A tyrosine set in a loop, beside an arginine and a glutamate, marks this site on a metazoan cullin neddylation domain-containing protein. The binder is an antibody Fv with heavy (HC) and light (LC) variable domains. Structures and binding outcomes alike come from evaluating computer models, not from measurement.

Target: GVKIQTVAAKGESEPERKETRNKVDEDRRHEIEAALVRIMKARKRMPHNLLVSDVTLQLKSRFLPSPVFIKKRIEGLIEREYLARTPEDRKIYIYLA

Starting Fv: VH: DVQLQESGPSLVKPSQTLSLTCSVTGDFIRFLGWSWIRKFPGNRLEYMGYVRYSGKTYYNPSLKSRISITRDTSKNQYYLDLNSVTTEDTATYYCANRPLDYWGQGTLVTVSA VL: DIVLTQSPATLSVTPGNSVSLSCRASQSVSGFLHWYQQKSHESPRLLIKFASILESGIPSRFSGSGSGTDFTLSINSVETEDFGMYFCQQDFTRPGTFGGGTKLEIK

The two are predicted to dock like this:
Amino acid sequence: GVKIQTVAAKGESEPERKETRNKVDEDRRHEIEAALVRIMKARKRMPHNLLVSDVTLQLKSRFLPSPVFIKKRIEGLIEREYLARTPEDRKIYIYLA
Amino acid sequence: DVQLQESGPSLVKPSQTLSLTCSVTGDFIRFLGWSWIRKFPGNRLEYMGYVRYSGKTYYNPSLKSRISITRDTSKNQYYLDLNSVTTEDTATYYCANRPLDYWGQGTLVTVSA
Amino acid sequence: DIVLTQSPATLSVTPGNSVSLSCRASQSVSGFLHWYQQKSHESPRLLIKFASILESGIPSRFSGSGSGTDFTLSINSVETEDFGMYFCQQDFTRPGTFGGGTKLEIK
Repeated sequence: GVKIQTVAAKGESEPERKETRNKVDEDRRHEIEAALVRIMKARKRMPHNLLVSDVTLQLKSRFLPSPVFIKKRIEGLIEREYLARTPEDRKIYIYLA
Repeated sequence: DVQLQESGPSLVKPSQTLSLTCSVTGDFIRFLGWSWIRKFPGNRLEYMGYVRYSGKTYYNPSLKSRISITRDTSKNQYYLDLNSVTTEDTATYYCANRPLDYWGQGTLVTVSA
Repeated sequence: DIVLTQSPATLSVTPGNSVSLSCRASQSVSGFLHWYQQKSHESPRLLIKFASILESGIPSRFSGSGSGTDFTLSINSVETEDFGMYFCQQDFTRPGTFGGGTKLEIK
């Protein structure tokens, strides 16, 4: 039979659900950025794949960050001059102290 | 460890150019970015600008017509020139690395007739 | 420019007690919010980078939290050496800007 499960019509509106997802995404972005900086300040120099693995390991108990999302955060840190790619190998990052 | 030390005049007359030097030890300035910051009487801090490792500069728009930041990698020094100063430029001037992890000791510059 | 508003302007505390200092940004600075201590006649000293990363050599009684627009610096069990000025600084949007500071003083 048809159950009127639209009692969930008291649930979040589309704008409210979008706002909630945006806040979660923003928080996750900051956690990834903080982990990236923490790792890179300590290590000074890291290949991309190892950096992604270390970030994932640090965050896995809270959420599982996608490698694509991590890469976007790395690119943002490069744009803001916290990190740079090495001239000899673009897959290696250095921390700009 | 990176160390920074400002040097230059402590008194400058209005309309003159304020020129400061930052001497850096413990790392080569060629590979990093370097900043100038000032602190006004009353504890207000202002980020003035920086020079990147590429040599390209960024200046706070409030100062862009008056400020110049240059470097001499052979001396491991970088410089601040601030043109046409007024008494409102009286401040303690600091050099620092670009992300402000390490700061110099600061030098008070008074602009007065 | 992004305005950083620090509160309170002055905070009086008895050593041994814990305090929290607030920094609010006029628009989101993401996680690019950093905390500095400045004692009388000294240059600023970095305490916390990226809202929550404790700088090497800074005692563990210091911690930071927050993101976006609202940030907190916490000091557990304040010690006499902690008195002085505290500034927040953002470098998410150029020009980088500083808060007006909180003076931490003995009660």

Numbering is sequential along each chain, and residues without an HC or LC label belong to the target. Initially the LC surrounds Tyr82 and lies along the helix bearing Val37, while the HC meets Glu81, Leu96 and Ala97. Each round is compared with the parent sequence, the best design so far.

## Round 1: HC 99

HC P99G gives a large predicted gain and is carried forward. The CDR-H3 proline packs against Tyr82 and Ala97, whereas glycine makes no steady contact. LC Phe50 picks up Glu33, and LC Ile53 leaves Ala34. Removing the ring may relieve crowding or let the loop settle more comfortably.

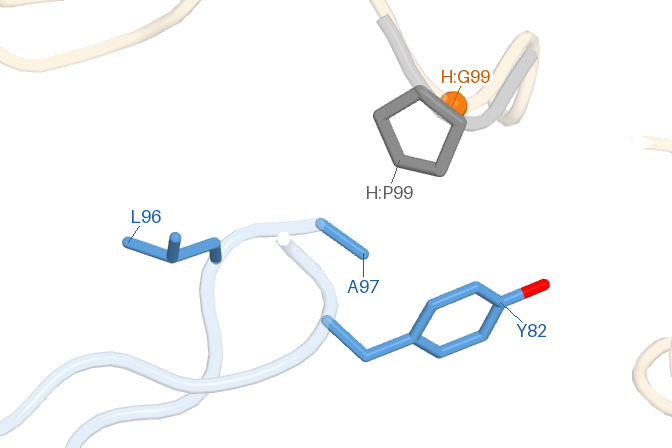
HC P99G near Tyr82, Leu96 and Ala97, with the old side chain gray, the new one orange and target residues blue. In every panel, a dashed line is a polar contact in that particular model; only those that persist from model to model count as bonds in the text.

## Round 2: HC 98, 101 and LC 50

HC R98A, HC D101S and LC F50L together bring a large predicted loss. Alanine gives up the arginine's packing and hydrogen bond at Glu81, and serine drops the salt bridge to Lys41. In CDR-L2, leucine keeps Val37 and touches Tyr82 but misses Glu33 and Ala34. Any of these could contribute.

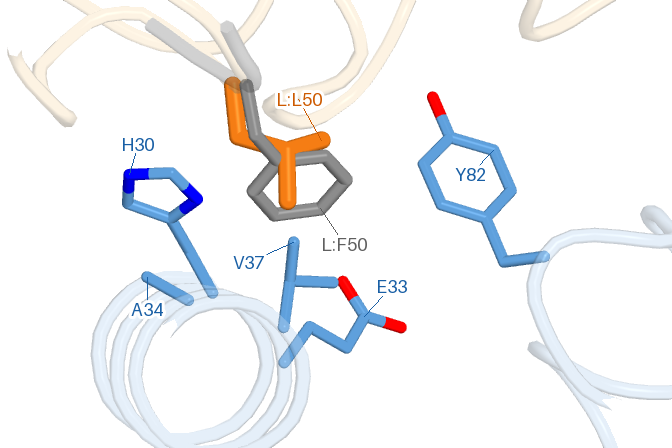
LC F50L with Glu33, Ala34, Val37 and Tyr82.

## Round 3: HC 101 and LC 30, 32

Combining HC D101G, LC S30T and LC F32Y yields a predicted loss. The Lys41 salt bridge disappears again, as does the LC Ser30 hydrogen bond to Glu33. Tyrosine preserves the ring's packing and adds Glu33, so the missing polar contacts seem the likelier cause.

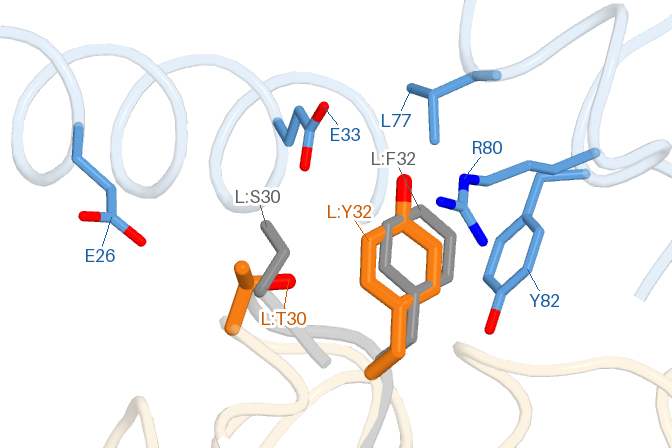
LC F32Y and S30T with Glu26, Glu33, Leu77, Arg80 and Tyr82.

## Round 4: HC 32, 98 and LC 50

With HC L32V, HC R98Y and LC F50Y, the predicted loss is large. The model cannot place this variant reliably, so its contacts are unknown. In the parent sequence, HC Leu32 only grazes Leu96, while HC Arg98 engages Glu81 and LC Phe50 covers the helix.

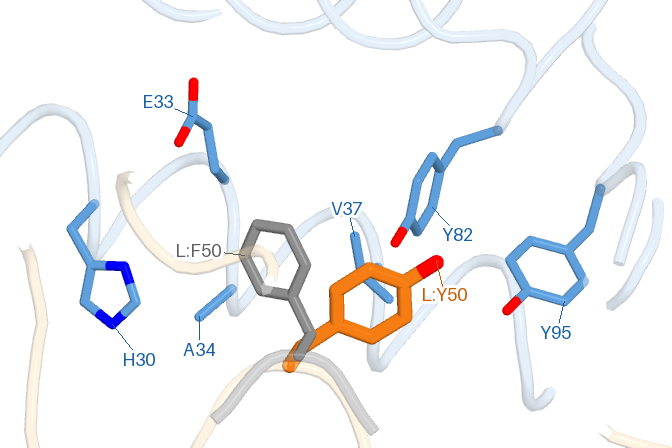
LC F50Y laid onto the parent's pose, near Glu33, Ala34, Val37 and Tyr82.

## Round 5: HC 33 and LC 53, 92

HC G33H, LC I53S and LC F92Y produce a predicted gain, and all enter the parent sequence. Where glycine had no steady contact, the CDR-H1 histidine packs against Glu81 and Leu96 and hydrogen-bonds to their backbones. Serine trades packing on Val37 and Arg38 for a hydrogen bond to Arg38, and tyrosine adds one to Arg80. Some hydrogen bonds elsewhere lapse, but polar groups plausibly suit these charged surroundings. No replacement can be credited alone.

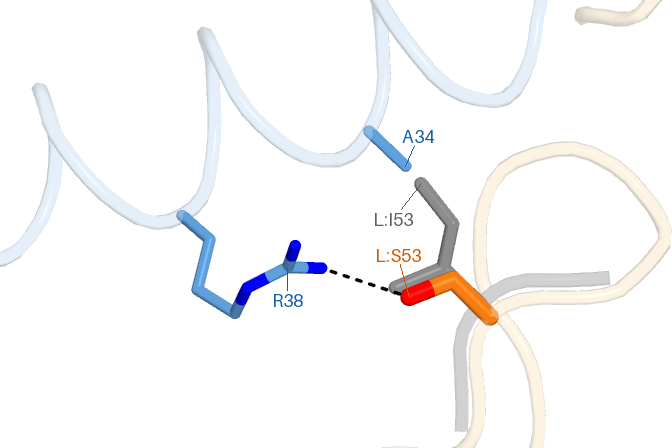
LC I53S near Ala34 and Arg38, with the old binder laid onto the new pose.

## Round 6: HC 99 and LC 52, 91

A large predicted loss follows HC G99V, LC S52R and LC D91L. HC Gly99 by now has a backbone hydrogen bond with Ala97, which valine exchanges for proline-like packing. Leucine forfeits the CDR-L3 aspartate's hydrogen bond to Tyr82, and HC His33 loses its backbone bonds. New salt bridges from LC Arg52 to Asp27 and Glu31 evidently do not compensate.

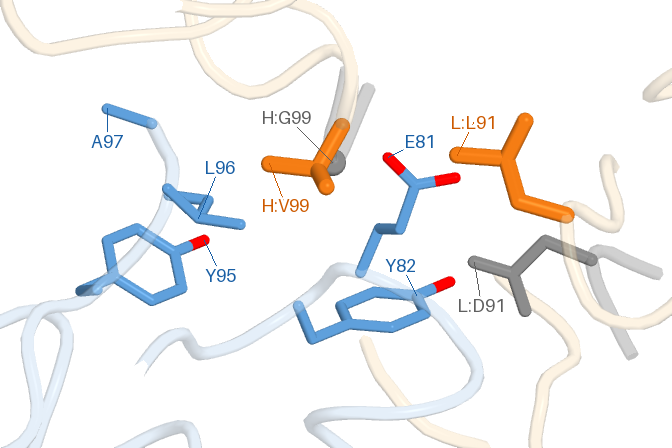
HC G99V and LC D91L with Glu81, Tyr82, Leu96 and Ala97.

## Round 7: HC 28, 31 and LC 95

HC F28S, HC F31R and LC P95N deliver a predicted gain and are all retained. Neither HC 28 nor LC 95 has a steady target contact before or after. HC 31 goes from brushing Tyr95 and Leu96 to sitting near the like charge of Lys44. These contacts do not explain the gain, though indirect effects might: HC Leu32 now packs on Tyr95, and LC Ser67 hydrogen-bonds to His30.

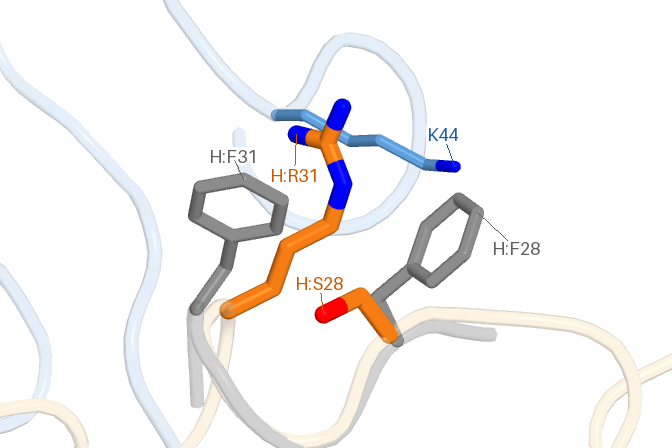
HC F31R and F28S, shown with Lys44.

## Round 8: HC 27, 98 and LC 50

HC D27Q, HC R98N and LC F50Y lead to a large predicted loss. No trustworthy pose emerges. HC Asp27 is peripheral in the parent sequence, whereas HC Arg98 now lies against Ala97 and LC Phe50 reaches from Val37 to Leu77 and Tyr82. A hydroxyl might fit that patch poorly, but as in round 4, HC 98 changes too.

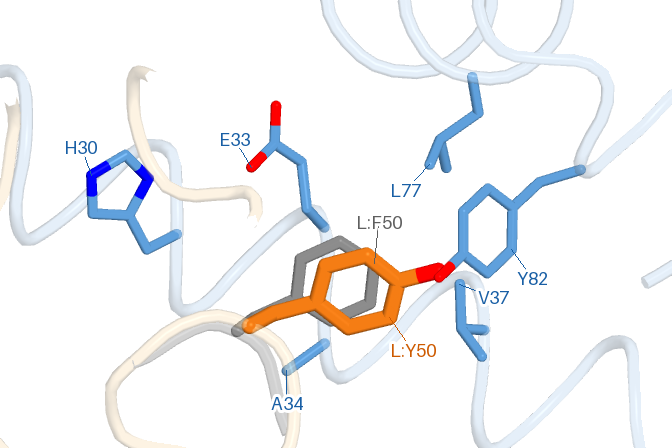
LC F50Y superposed on the parent's pose, near Val37, Leu77 and Tyr82.

## Round 9: HC 99 and LC 30, 92

For HC G99V, LC S30D and LC Y92F, the result is a large predicted loss. Valine again removes the backbone bond with Ala97. Aspartate pairs with Arg29 but sits close to the acidic Glu26 and Glu33, and phenylalanine keeps its packing and a backbone bond to Arg80 while lacking the hydroxyl. Valine's recurrence supports the idea that HC 99 has little room.

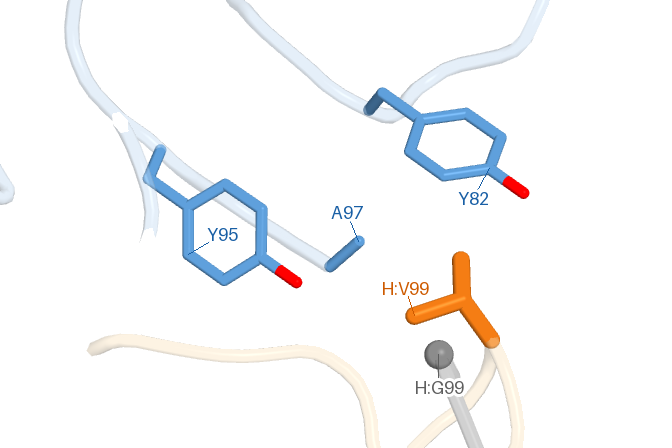
HC G99V beside Tyr82, Tyr95 and Ala97.

## Round 10: HC 52

HC R52K leaves predicted binding essentially unchanged, and the parent sequence stays. Both residues form a salt bridge from CDR-H2 to Glu81, suggesting that either long cation serves.

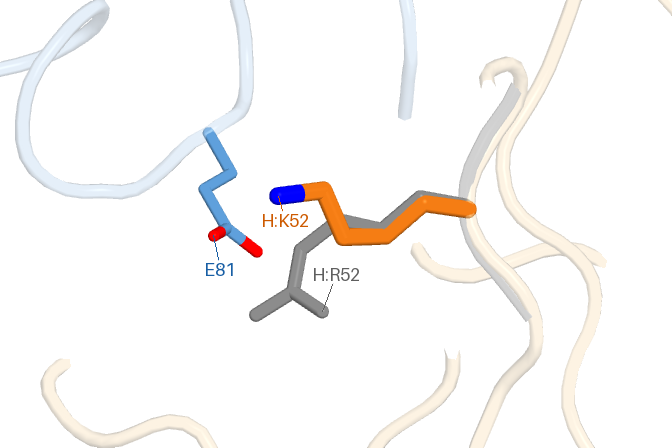
HC R52K facing Glu81.

## Round 11: HC 33, 99 and LC 53

HC H33A, HC G99P and LC S53I incur a large predicted loss. The variant has no dependable pose. It removes the ring lying against Glu81 and Leu96, restores proline beside Ala97 and takes away the hydroxyl bonded to Arg38. That agrees with rounds 1 and 5 without separating the effects.

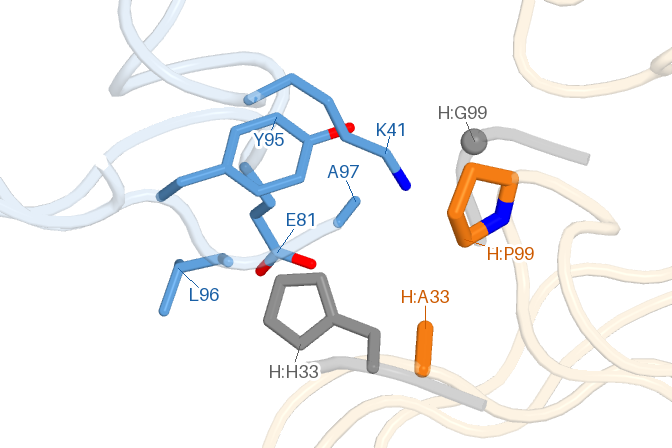
HC H33A and G99P with Glu81, Leu96 and Ala97.

## Round 12: LC 91

On its own, LC D91P causes a predicted loss. Proline still packs on Tyr82 but cannot supply the aspartate's hydrogen bond. Framework LC Lys49 also loses Tyr82, and LC Ser53 releases Arg38, although LC His34 gains a bond to Tyr82. Packing alone seems insufficient here, and proline may also distort the loop.

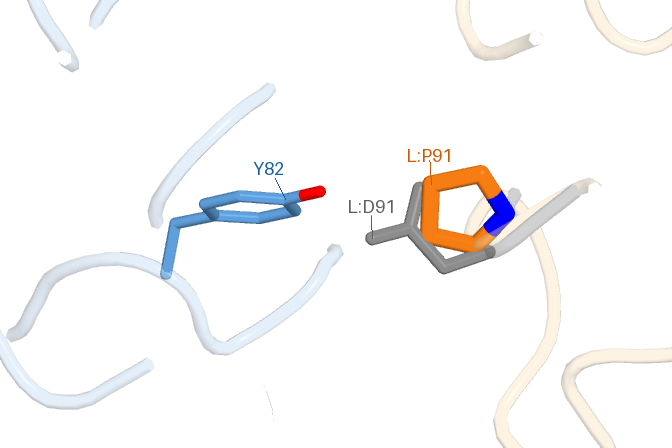
LC D91P beside Tyr82.

## Round 13: HC 32, 101 and LC 91

HC L32V, HC D101L and LC D91G add up to a large predicted loss. The shorter valine leaves Tyr95 and Leu96, leucine swaps the Lys41 salt bridge for packing on Ala97, and glycine scarcely reaches Tyr82. The pose shifts and HC His33 loses its backbone bonds, perhaps because several supports go at once.

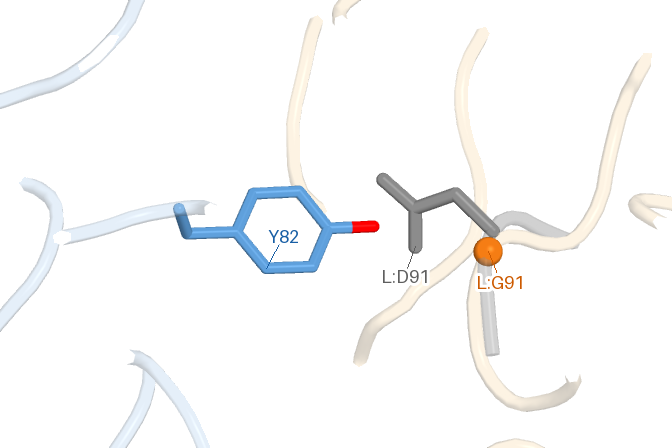
LC D91G next to Tyr82.

## Round 14: HC 30, 98 and LC 94

HC R30T, HC R98K and LC R94K are predicted to be about neutral and are not adopted. HC 30 has no steady contact either way, and LC 94 only skims Glu81. HC Lys98 loses packing on Ala97 but keeps the backbone bond, so that packing appears dispensable.

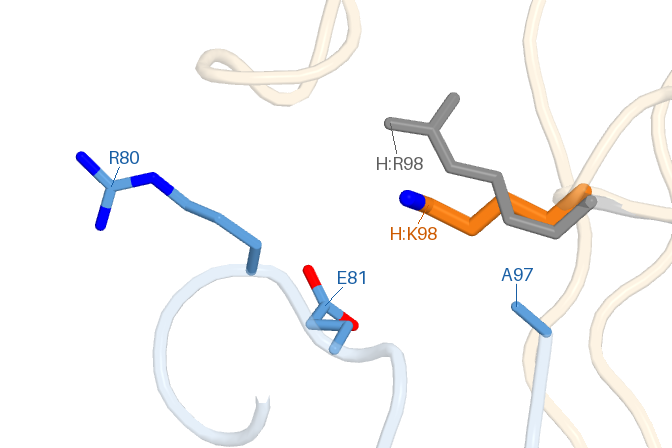
HC R98K with Arg80, Glu81 and Ala97.

## Round 15: HC 32, 33 and LC 32

Together, HC L32F, HC H33L and LC F32D give a large predicted loss. HC Phe32 preserves the leucine's contacts, but HC Leu33 loses the hydrogen bond to Glu81 and the packing on Leu96. In CDR-L1, aspartate replaces a ring spanning Glu33, Leu77, Arg80 and Tyr82. Its salt bridge to Arg80 probably cannot offset the lost surface and the nearby charge of Glu33.

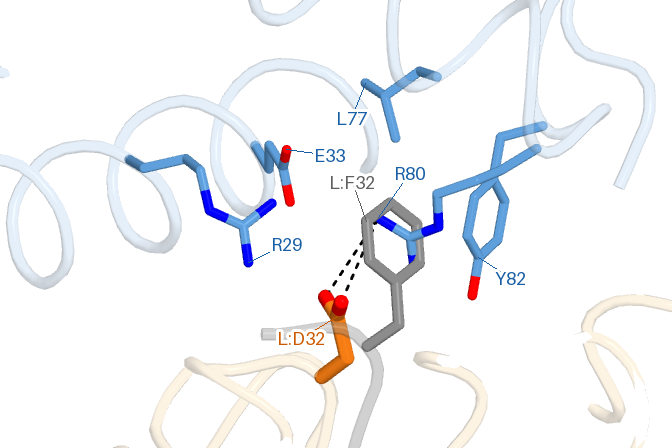
LC F32D among Glu33, Leu77, Arg80 and Tyr82.

## Round 16: HC 32 and LC 49, 50

HC L32F, LC K49I and LC F50V result in a predicted loss. HC Phe32 touches Leu96 but not Tyr95. Isoleucine packs on Lys41 instead of bonding to Tyr82, and valine retains only Ala34 and Val37. Both LC positions thus abandon Tyr82, a plausible cause.

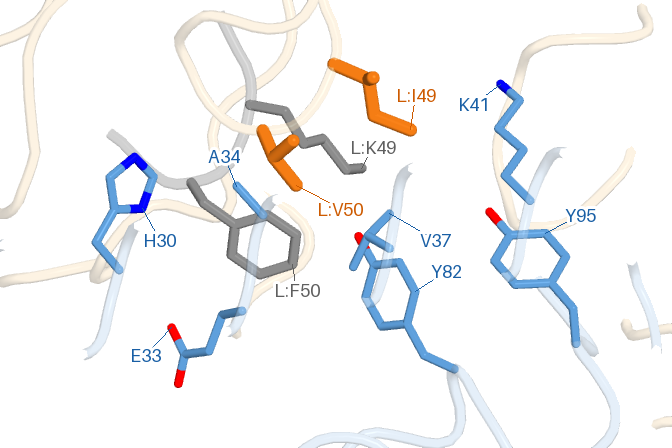
LC F50V and K49I with Ala34, Val37, Lys41 and Tyr82.

## What the predictions favor

The best design comes from round 7, with a large predicted gain over the start and a confidently modelled interface. It carries HC F28S, F31R, G33H and P99G, plus LC I53S, F92Y and P95N.

Final Fv: VH: DVQLQESGPSLVKPSQTLSLTCSVTGDSIRRLHWSWIRKFPGNRLEYMGYVRYSGKTYYNPSLKSRISITRDTSKNQYYLDLNSVTTEDTATYYCANRGLDYWGQGTLVTVSA VL: DIVLTQSPATLSVTPGNSVSLSCRASQSVSGFLHWYQQKSHESPRLLIKFASSLESGIPSRFSGSGSGTDFTLSINSVETEDFGMYFCQQDYTRNGTFGGGTKLEIK

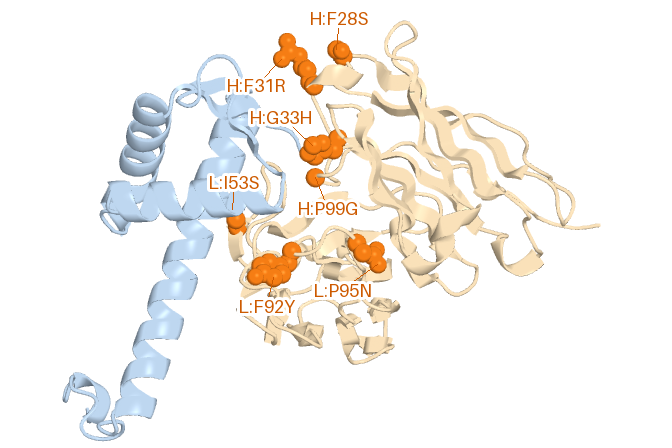
The final complex, target pale blue and binder pale orange, with side chains that differ from the start as orange spheres.

The predictions favor surrounding Tyr82 with phenylalanines at LC 32 and 50, which also cover Leu77, and with hydrogen-bonding partners at LC Asp91 and Lys49. Glu81 suits a cation at HC 52, and Lys41 suits the acids HC Asp101 and LC Glu55. Along Tyr95 to Ala97, the preferred arrangement is HC Leu32, His33, a long basic residue at 98 and glycine at 99. Hydroxyls at LC 53 and 92 appear to suit Arg38 and Arg80.

Single replacements support glycine over proline at HC 99, aspartate over proline at LC 91, and either arginine or lysine at HC 52. The other preferences rest on combined changes or modelled contacts. The models argue against bulk at HC 99, stripping Tyr82 of rings or polar partners, removing the HC 101 charge, and placing acids near Glu33, even when they gain a salt bridge.